User: What surface does the nanobody cover on this lipocalin-like protein from Bacteroidota?

Target: MKILPFVLVLFLFVSCHSKNDITGNWMMHQVLQSGQDVTADHNPHGDRYIIFKADSTFESGGQPFGKNTGKYSYNATEGTLFLDSDTGPEDNSHWKVTLTKDTMHWQGYGSDWADAFEIINVRE

Starting nanobody: DVQLQESGGGLVQAGGSLRLSCAASGSISSLSIMGWWRQAPGKEREFVARIIKMFPLELADSVKGRFTISIDSAENTLALQMNRLKPEDTAVYYCFAKSGRDYWGQGTQVTVSS

Predicted complex (target, then binder):
Amino acid sequence: MKILPFVLVLFLFVSCHSKNDITGNWMMHQVLQSGQDVTADHNPHGDRYIIFKADSTFESGGQPFGKNTGKYSYNATEGTLFLDSDTGPEDNSHWKVTLTKDTMHWQGYGSDWADAFEIINVRE
Amino acid sequence: DVQLQESGGGLVQAGGSLRLSCAASGSISSLSIMGWWRQAPGKEREFVARIIKMFPLELADSVKGRFTISIDSAENTLALQMNRLKPEDTAVYYCFAKSGRDYWGQGTQVTVSS
Repeated sequence: MKILPFVLVLFLFVSCHSKNDITGNWMMHQVLQSGQDVTADHNPHGDRYIIFKADSTFESGGQPFGKNTGKYSYNATEGTLFLDSDTGPEDNSHWKVTLTKDTMHWQGYGSDWADAFEIINVRE
Repeated sequence: DVQLQESGGGLVQAGGSLRLSCAASGSISSLSIMGWWRQAPGKEREFVARIIKMFPLELADSVKGRFTISIDSAENTLALQMNRLKPEDTAVYYCFAKSGRDYWGQGTQVTVSS
């Protein structure tokens, strides 16, 4: 007979925290180059992944790549993602991101080469 | 300082296959860009394939569907699988890597006869 209103207060504190948005494990589902599906060339083993961590670090890997790590900056309002690779600035990348619940679409930008690429990542 | 050494070149008939390997003296998986370039006699060195870890791998249009690039971290090698070779693929093939500065191998000859 003692239902306390404090249960609702506890729930509010937990549920308002940022669950954004790109954090978690993502698998490379599809790659387009100038509209052409080139996924078989870029993920031939089906195991390419990227992990975005809450501390603003990332890890990626899968064949044909070795593990890569670094820091990321994601602006959810502008839909922009910067990957700052630990291997060096030549491996850095900029993406326009459209995020749904389980799908993250990346459009490369910043050069003619980067502009050609789109990547569809799916949440694991 | 990174040293790169190619192997696997040789003479092959048109339609055949070769696998090139590039051994590195340091950890190959920590390099920013890894790739293959080639130079035919009397021509400029031209791009064949590269891996940039944060981007999809890139292949020259002339080799798409025929060549595959990969890293073997356990063997510390970069590989180029070349299938359905054509006489116009005849060239010296160079392993390339970048991490702050450029590193080139000595090259390996690939000759495709008709």

Expert: Mainly through CDR2, it covers a mixed patch of the target: W95 and F117 on strands, D41, H42 and W113 in helices, and R48, P64, F65 and D91 in loops. Numbering runs sequentially along each chain, without an antibody scheme. All structures and outcomes here are computed, not measured. Each variant is compared with the parent sequence, the best design up to that point.

User: What do S32G in CDR1 and F55L in CDR2 do?

Expert: Binder S32 grazes target T87, E90 and D91, while F55 lies against S93, W95, W113 and A114, its backbone hydrogen-bonding to R48. The pair is predicted to diminish binding. No reliable pose emerges, so the cause is unclear.

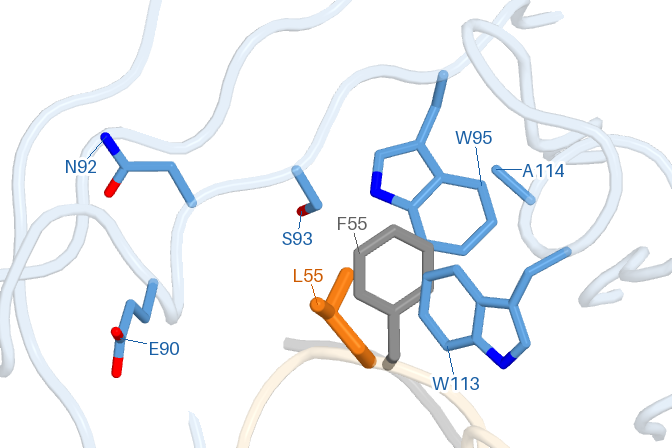
F55L near target W95 and W113, with the old side chain gray, the new one orange and target residues blue. Each close-up shows one of several predicted models, with close polar atoms joined by dashes; the text follows the consensus of the predictions, so the two can differ.

User: What about K53L, P56V and L59Y, all in CDR2?

Expert: Binder K53 touches target F65, N68 and D91, with backbone bonds to R48 and D91. P56 meets V31, H42, F117 and I119, and L59 meets D41. This variant is a far better predicted binder and becomes the parent sequence. L53 rests on target D91, N92 and W113 and bonds to N68 through its backbone, V56 fits against H42, W113 and F117, and Y59 stays on D41. Nonpolar side chains around the tryptophan ring may explain the gain, though no single change can be credited.

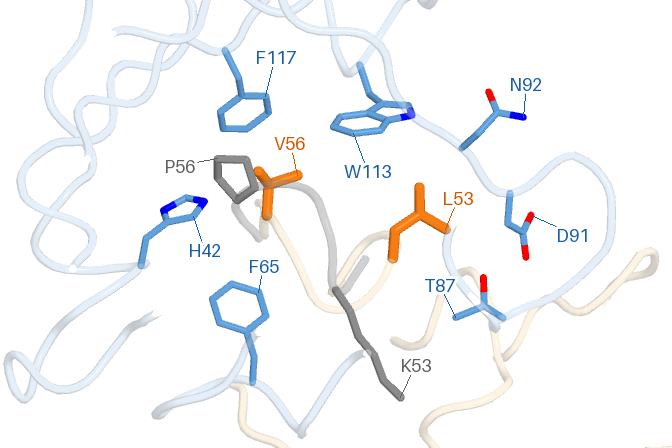
K53L and P56V with target H42, D91, N92, W113 and F117.

User: And F55R with L57G?

Expert: Binder F55 now sits against target W95, W106 and I119. L57 covers D41, H42 and F65, with a backbone bond to H42. These changes are expected to hurt. The pose shifts, with R55 forming a salt bridge to target D91 and G57 touching almost nothing. The new polar contacts probably cannot replace two hydrophobic anchors.

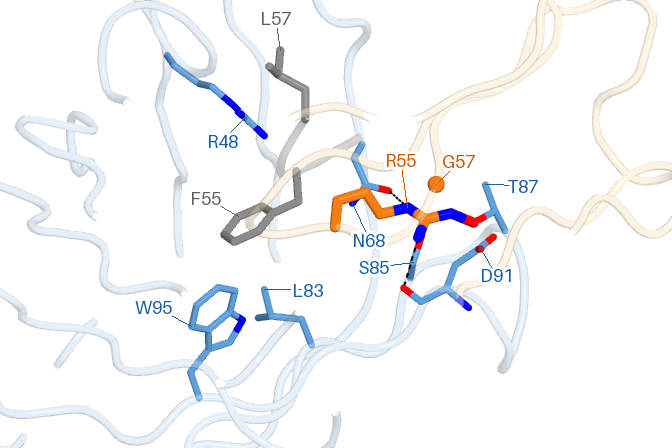
F55R and L57G with target N68, S85, T87 and D91.

User: How do M54L, F55Y and E58S fare?

Expert: Binder M54 touches target N68 and, like F55, bonds to R48 through its backbone. E58 hydrogen-bonds to Q33 and leans on F117. Predicted binding diminishes sharply. There is no dependable pose, but a tyrosine hydroxyl might sit badly among the nonpolar groups around F55.

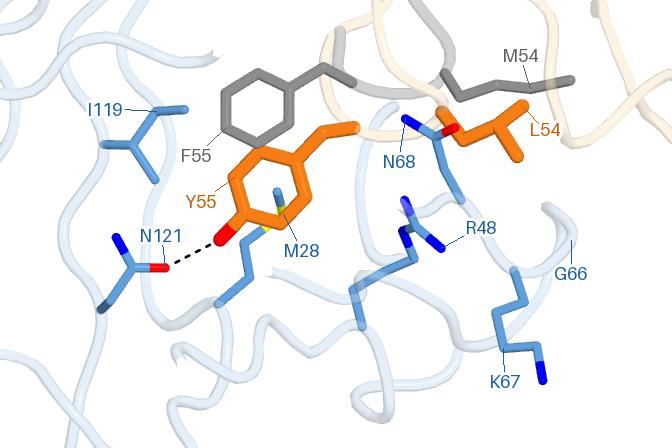
F55Y and M54L with target R48, N68 and I119.

User: What happens with S29G, I52Y and Y59P?

Expert: Binder S29, in CDR1, hydrogen-bonds to the backbone of target K67, while I52 touches W113 and Y59 touches D41. The result is a much poorer predicted binder with no settled pose. Glycine gives up the bonding hydroxyl, and tyrosine or proline could distort CDR2.

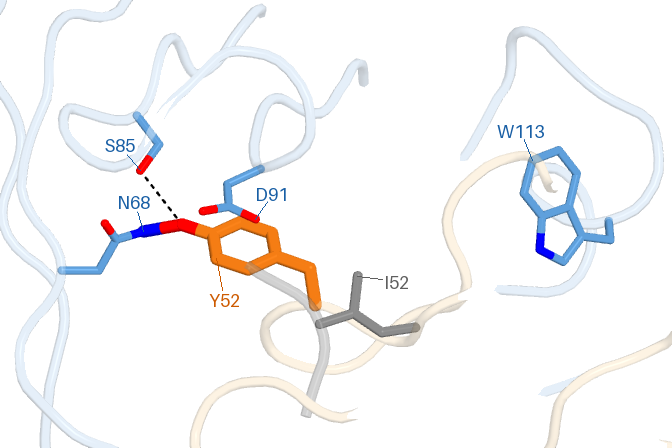
I52Y near target D91 and W113.

User: What if F55L is paired with Y59L?

Expert: Binder F55 occupies the target's W95, W106 and I119 patch, and Y59 rests on D41. This pair is predicted to boost binding greatly, and both changes are carried forward. L55 keeps the same partners and the R48 backbone bond, while the restored L59 only brushes D41. Contacts hardly explain the gain. F55L fared differently alongside S32G in the starting sequence, so its context seems to matter.

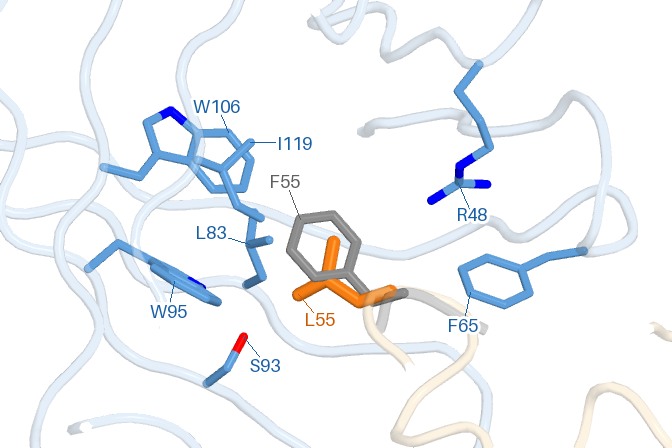
F55L with target R48, W95, W106 and I119.

User: What about L31G and E58N?

Expert: Binder L31, in CDR1, skims target T87, and E58 lies on F117. The changes are expected to hurt badly. G31 has no lasting contact, and N58 only grazes target Q33 and F117. Asparagine may be too short here, or glycine may loosen CDR1.

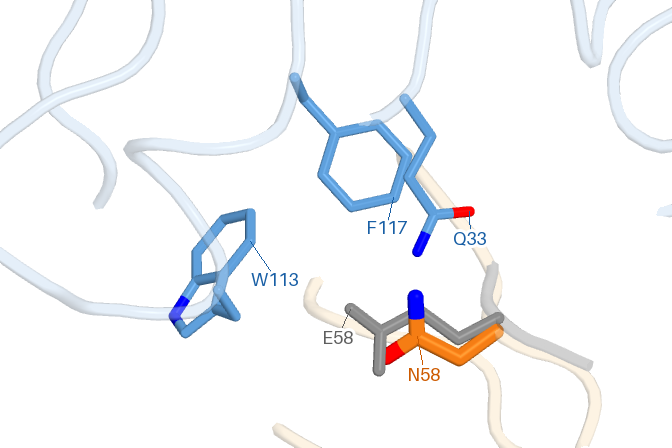
E58N with target Q33, W113 and F117.

User: And I51W, I52V and M54F?

Expert: Binder I51 touches target F65, I52 touches W113, and M54 lies along G66 and N68. This is a far poorer predicted binder, with no trustworthy pose. Two large rings might crowd the target's loop.

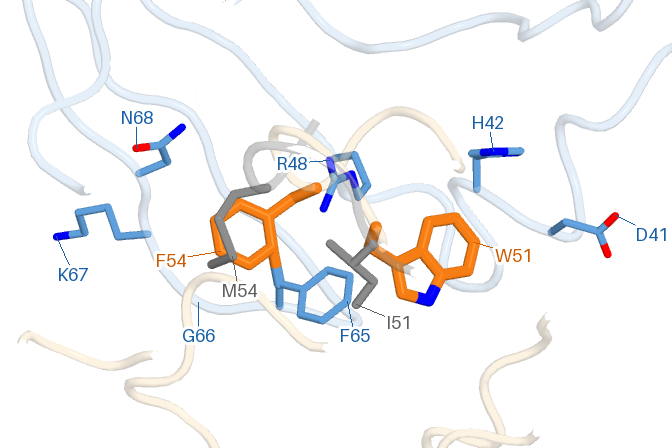
M54F and I51W with target F65, G66 and N68.

User: What do L53V and L55N do?

Expert: Binder L53 contacts target D91, N92 and W113 and bonds to N68, while L55 contacts W95, W106 and I119. Predicted binding is about unchanged, and the parent sequence stays. V53 retains target D91 and W113, and N55 hydrogen-bonds to R48 but leaves the hydrophobic patch. New contacts elsewhere, including binder S29 with target T87, may offset the losses.

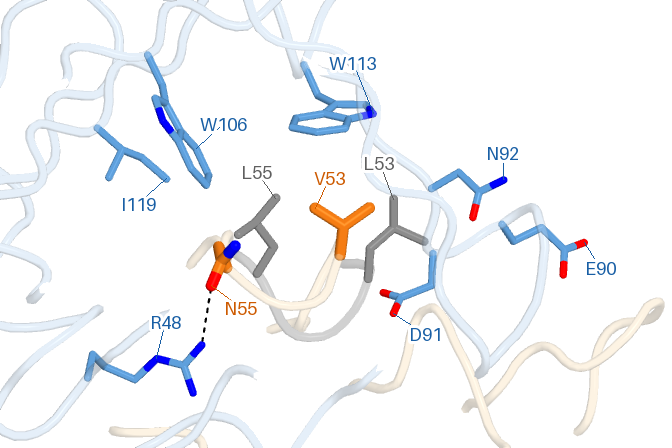
L55N and L53V with target R48, D91, W106 and W113.

User: How about S29D, M54H and, in CDR3, S99N?

Expert: Binder S29 brushes target K67, N68 and T87, M54 lies on G66 and N68, and S99 has no regular partner. The trio is expected to help, and it joins the parent sequence. D29 settles on target G66 and K67 and bonds to the K67 backbone. H54 adds bonds to R48 and the G66 backbone, while N99 just reaches T87. Polar side chains plausibly suit this loop by pairing with its exposed backbone.

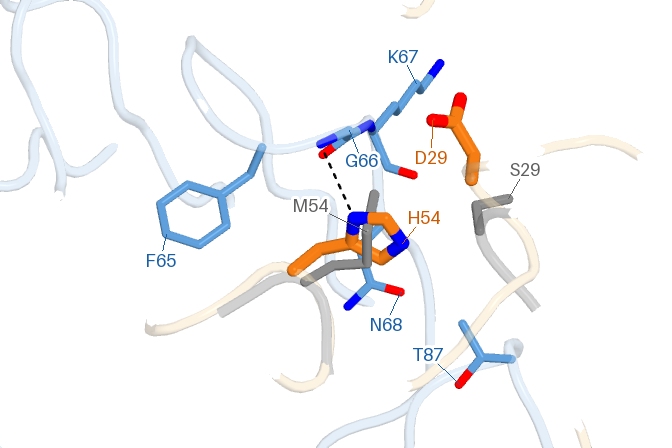
M54H and S29D with target G66, K67 and N68.

User: What comes of L31V, S32E and L57M?

Expert: Binder L31 grazes target T87, S32 touches D91, and L57 covers D41, H42 and F65. Together they are predicted to diminish binding greatly. V31 still grazes T87, M57 trades packing on H42 for P64, and E32 reaches G88 and E90. Binder D29 loses its hold on the target loop, perhaps because an added acid near target E90 and D91 displaces CDR1.

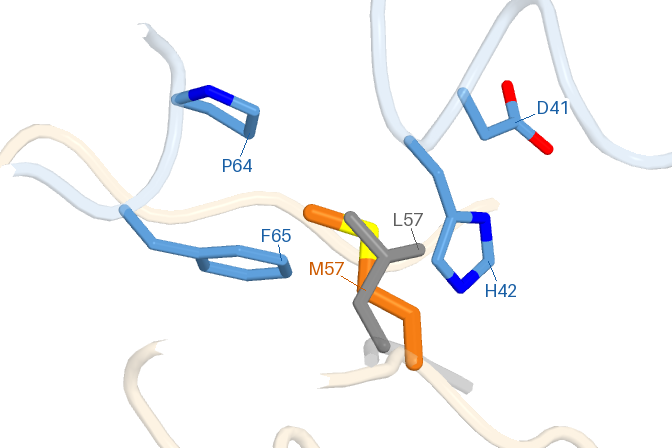
L57M with target D41, H42, P64 and F65.

User: And L31R, R50I and L57A?

Expert: Binder L31 and CDR2's R50 only skim target T87 and W113, respectively, whereas L57 is seated on D41, H42 and F65. The variant is a much poorer predicted binder and finds no convincing pose. Alanine probably leaves much of leucine's space empty, though the other changes may contribute.

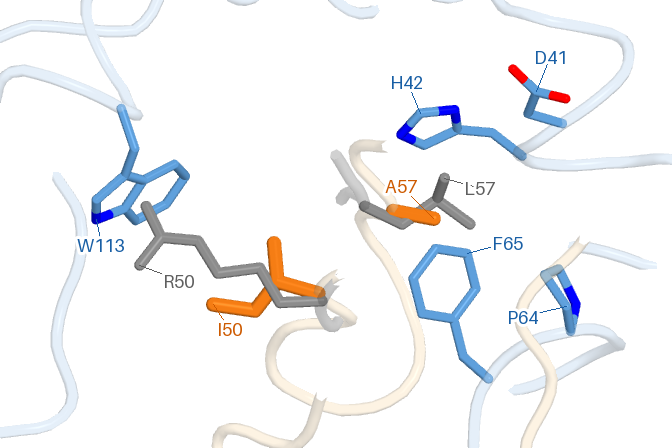
L57A and R50I, laid onto the parent sequence's pose, with target H42, F65 and W113.

User: What about I52K with L55F?

Expert: Binder I52 rests on target W113, and L55 on W95. This combination is expected to hurt. K52 has no stable partner, and F55 moves to a patch including target M28, H42, W113 and F117. Binder L53 also loses its bond to target N68, so the ring's extra contacts may come at the cost of CDR2's fit.

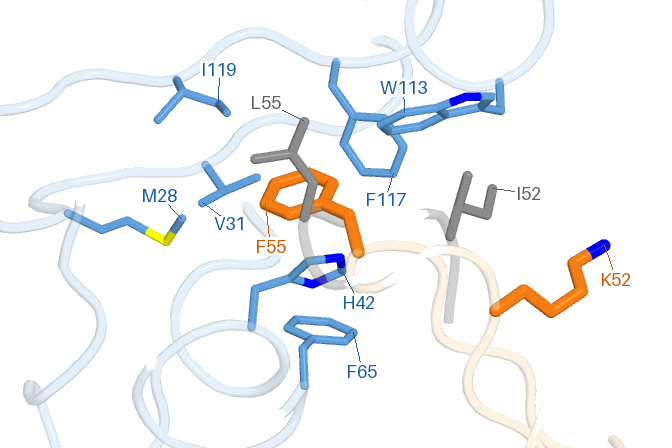
L55F and I52K with target M28, H42, W113 and F117.

User: How do D29G, I51Q and L55Q compare?

Expert: Binder D29 holds target G66 and K67, I51 touches F65, and L55 touches W95. Predicted binding diminishes steeply. G29 lets go, Q51 stays on target F65, and Q55 makes only glancing contacts. Binder H54 loses its bond to target G66 too, suggesting a weaker grip on that loop.

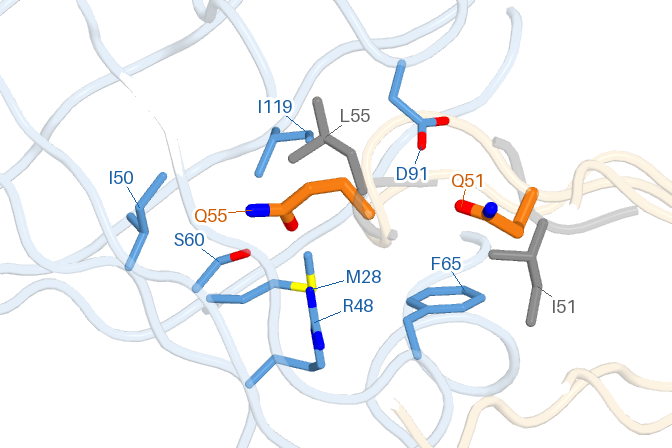
L55Q and I51Q with target M28, R48, F65 and I119.

User: What do D29Q and I52L do?

Expert: Binder D29 lies on target G66 and K67, bonding to the latter's backbone, and I52 meets W113. The pair is expected to hurt considerably. L52 keeps W113 and Q29 keeps the bond, but Q29 no longer rests on K67, and binder H54 parts from target G66. A longer, neutral side chain may fit poorly beside the lysine.

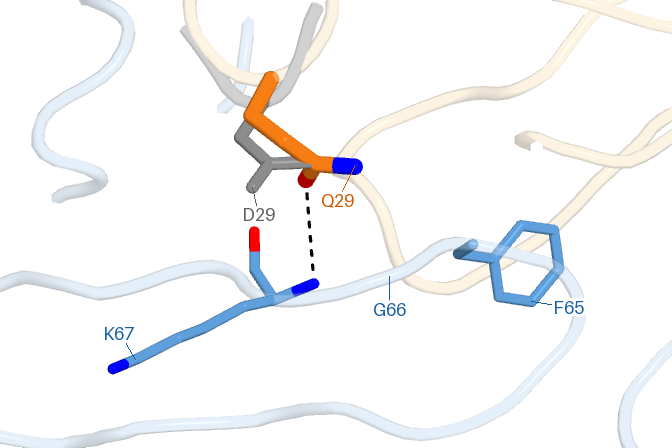
D29Q with target F65, G66 and K67.

User: And D29E, I51L and L53I?

Expert: Binder D29 contacts target G66 and K67, I51 contacts F65, and L53 contacts D91, N92 and W113. This variant is a poorer predicted binder. E29 and L51 keep their partners, but I53 loses target N92 and H54 no longer lies against G66. Shape seems to matter even when the chemistry is conserved.

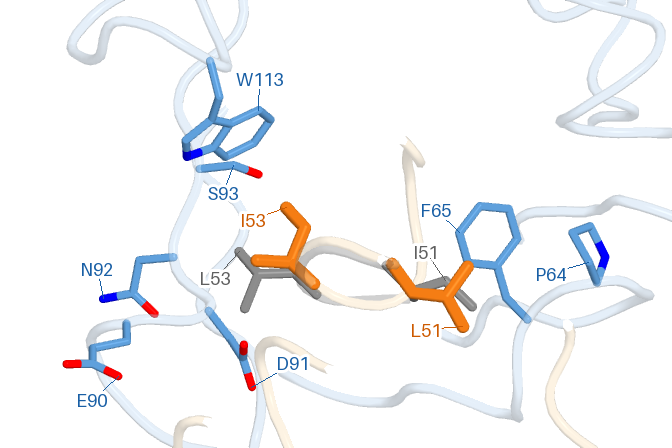
L53I and I51L with target F65, D91, N92 and W113.

User: What about L31E, S32Q and I52F?

Expert: Binder L31 brushes target T87, S32 touches D91, and I52 touches W113. The changes are predicted to diminish binding markedly. All three new residues keep those partners, so the contacts leave the drop unexplained.

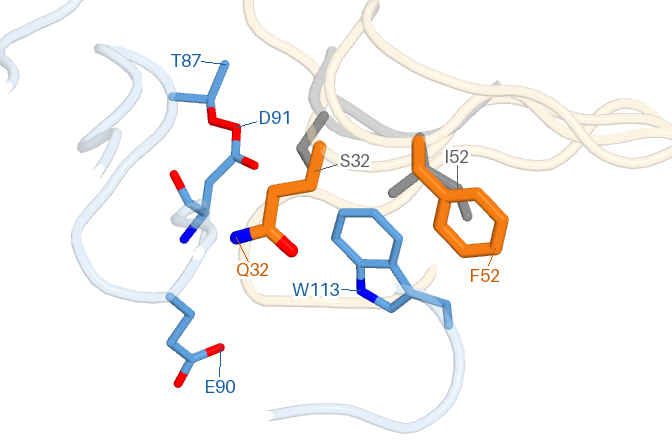
S32Q and I52F with target T87, D91 and W113.

User: How do S30Y, I52L and H54T fare?

Expert: Binder S30, in CDR1, grazes target T87, I52 meets W113, and H54 bonds to R48 and G66. This is a far poorer predicted binder. Y30 and L52 keep the old contacts, but T54 turns toward target F58, S60, S85 and D91, and binder D29 detaches from G66 and K67. The new hydrogen bonds apparently do not make up for releasing that loop.

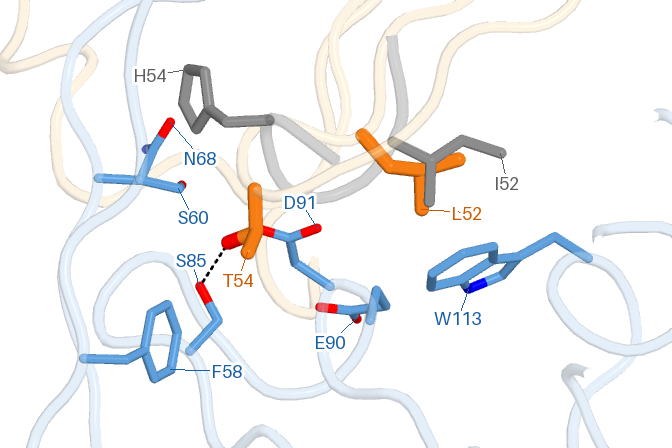
H54T and I52L with target F58, S60, S85, D91 and W113.

User: Which design comes out best, and what does this target want?

Expert: The best carries S29D, K53L, M54H, F55L, P56V and S99N. It is a far better predicted binder than the start, with a confidently modelled interface.

Its sequence: DVQLQESGGGLVQAGGSLRLSCAASGSIDSLSIMGWWRQAPGKEREFVARIILHLVLELADSVKGRFTISIDSAENTLALQMNRLKPEDTAVYYCFAKNGRDYWGQGTQVTVSS

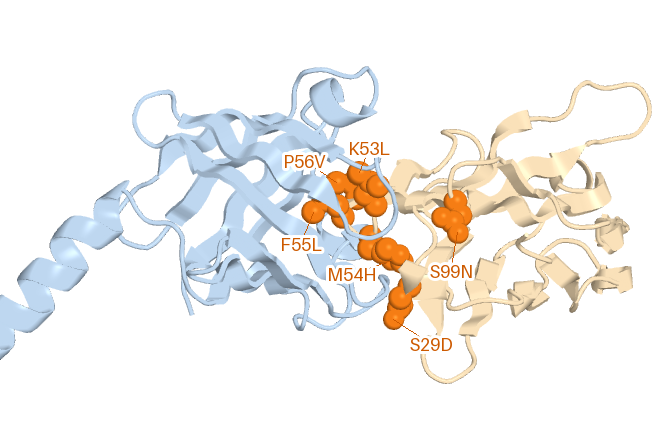
The whole final complex, with the target pale blue, the binder pale orange and side chains that differ from the start as orange spheres.

The predictions favor medium-sized hydrophobic side chains in CDR2 against the target's aromatic residues: I51 on F65, I52 and L53 on W113, L55 on W95, V56 on H42, W113 and F117, and L57 on H42 and F65. Valine at 53 with asparagine at 55 is tolerated. Along the target's loop, they favor polar partners, with binder D29 and H54 bonding to the backbones of K67 and G66. Binder E58 rests on target F117, and framework I71 pairs backbone to backbone with target P64.

They disfavor replacing binder I52, L57 or D29, putting glycine into CDR1, and trading the hold on target G66 and K67 for contacts elsewhere. Every change was tested in combination, so these preferences for individual positions remain inferences.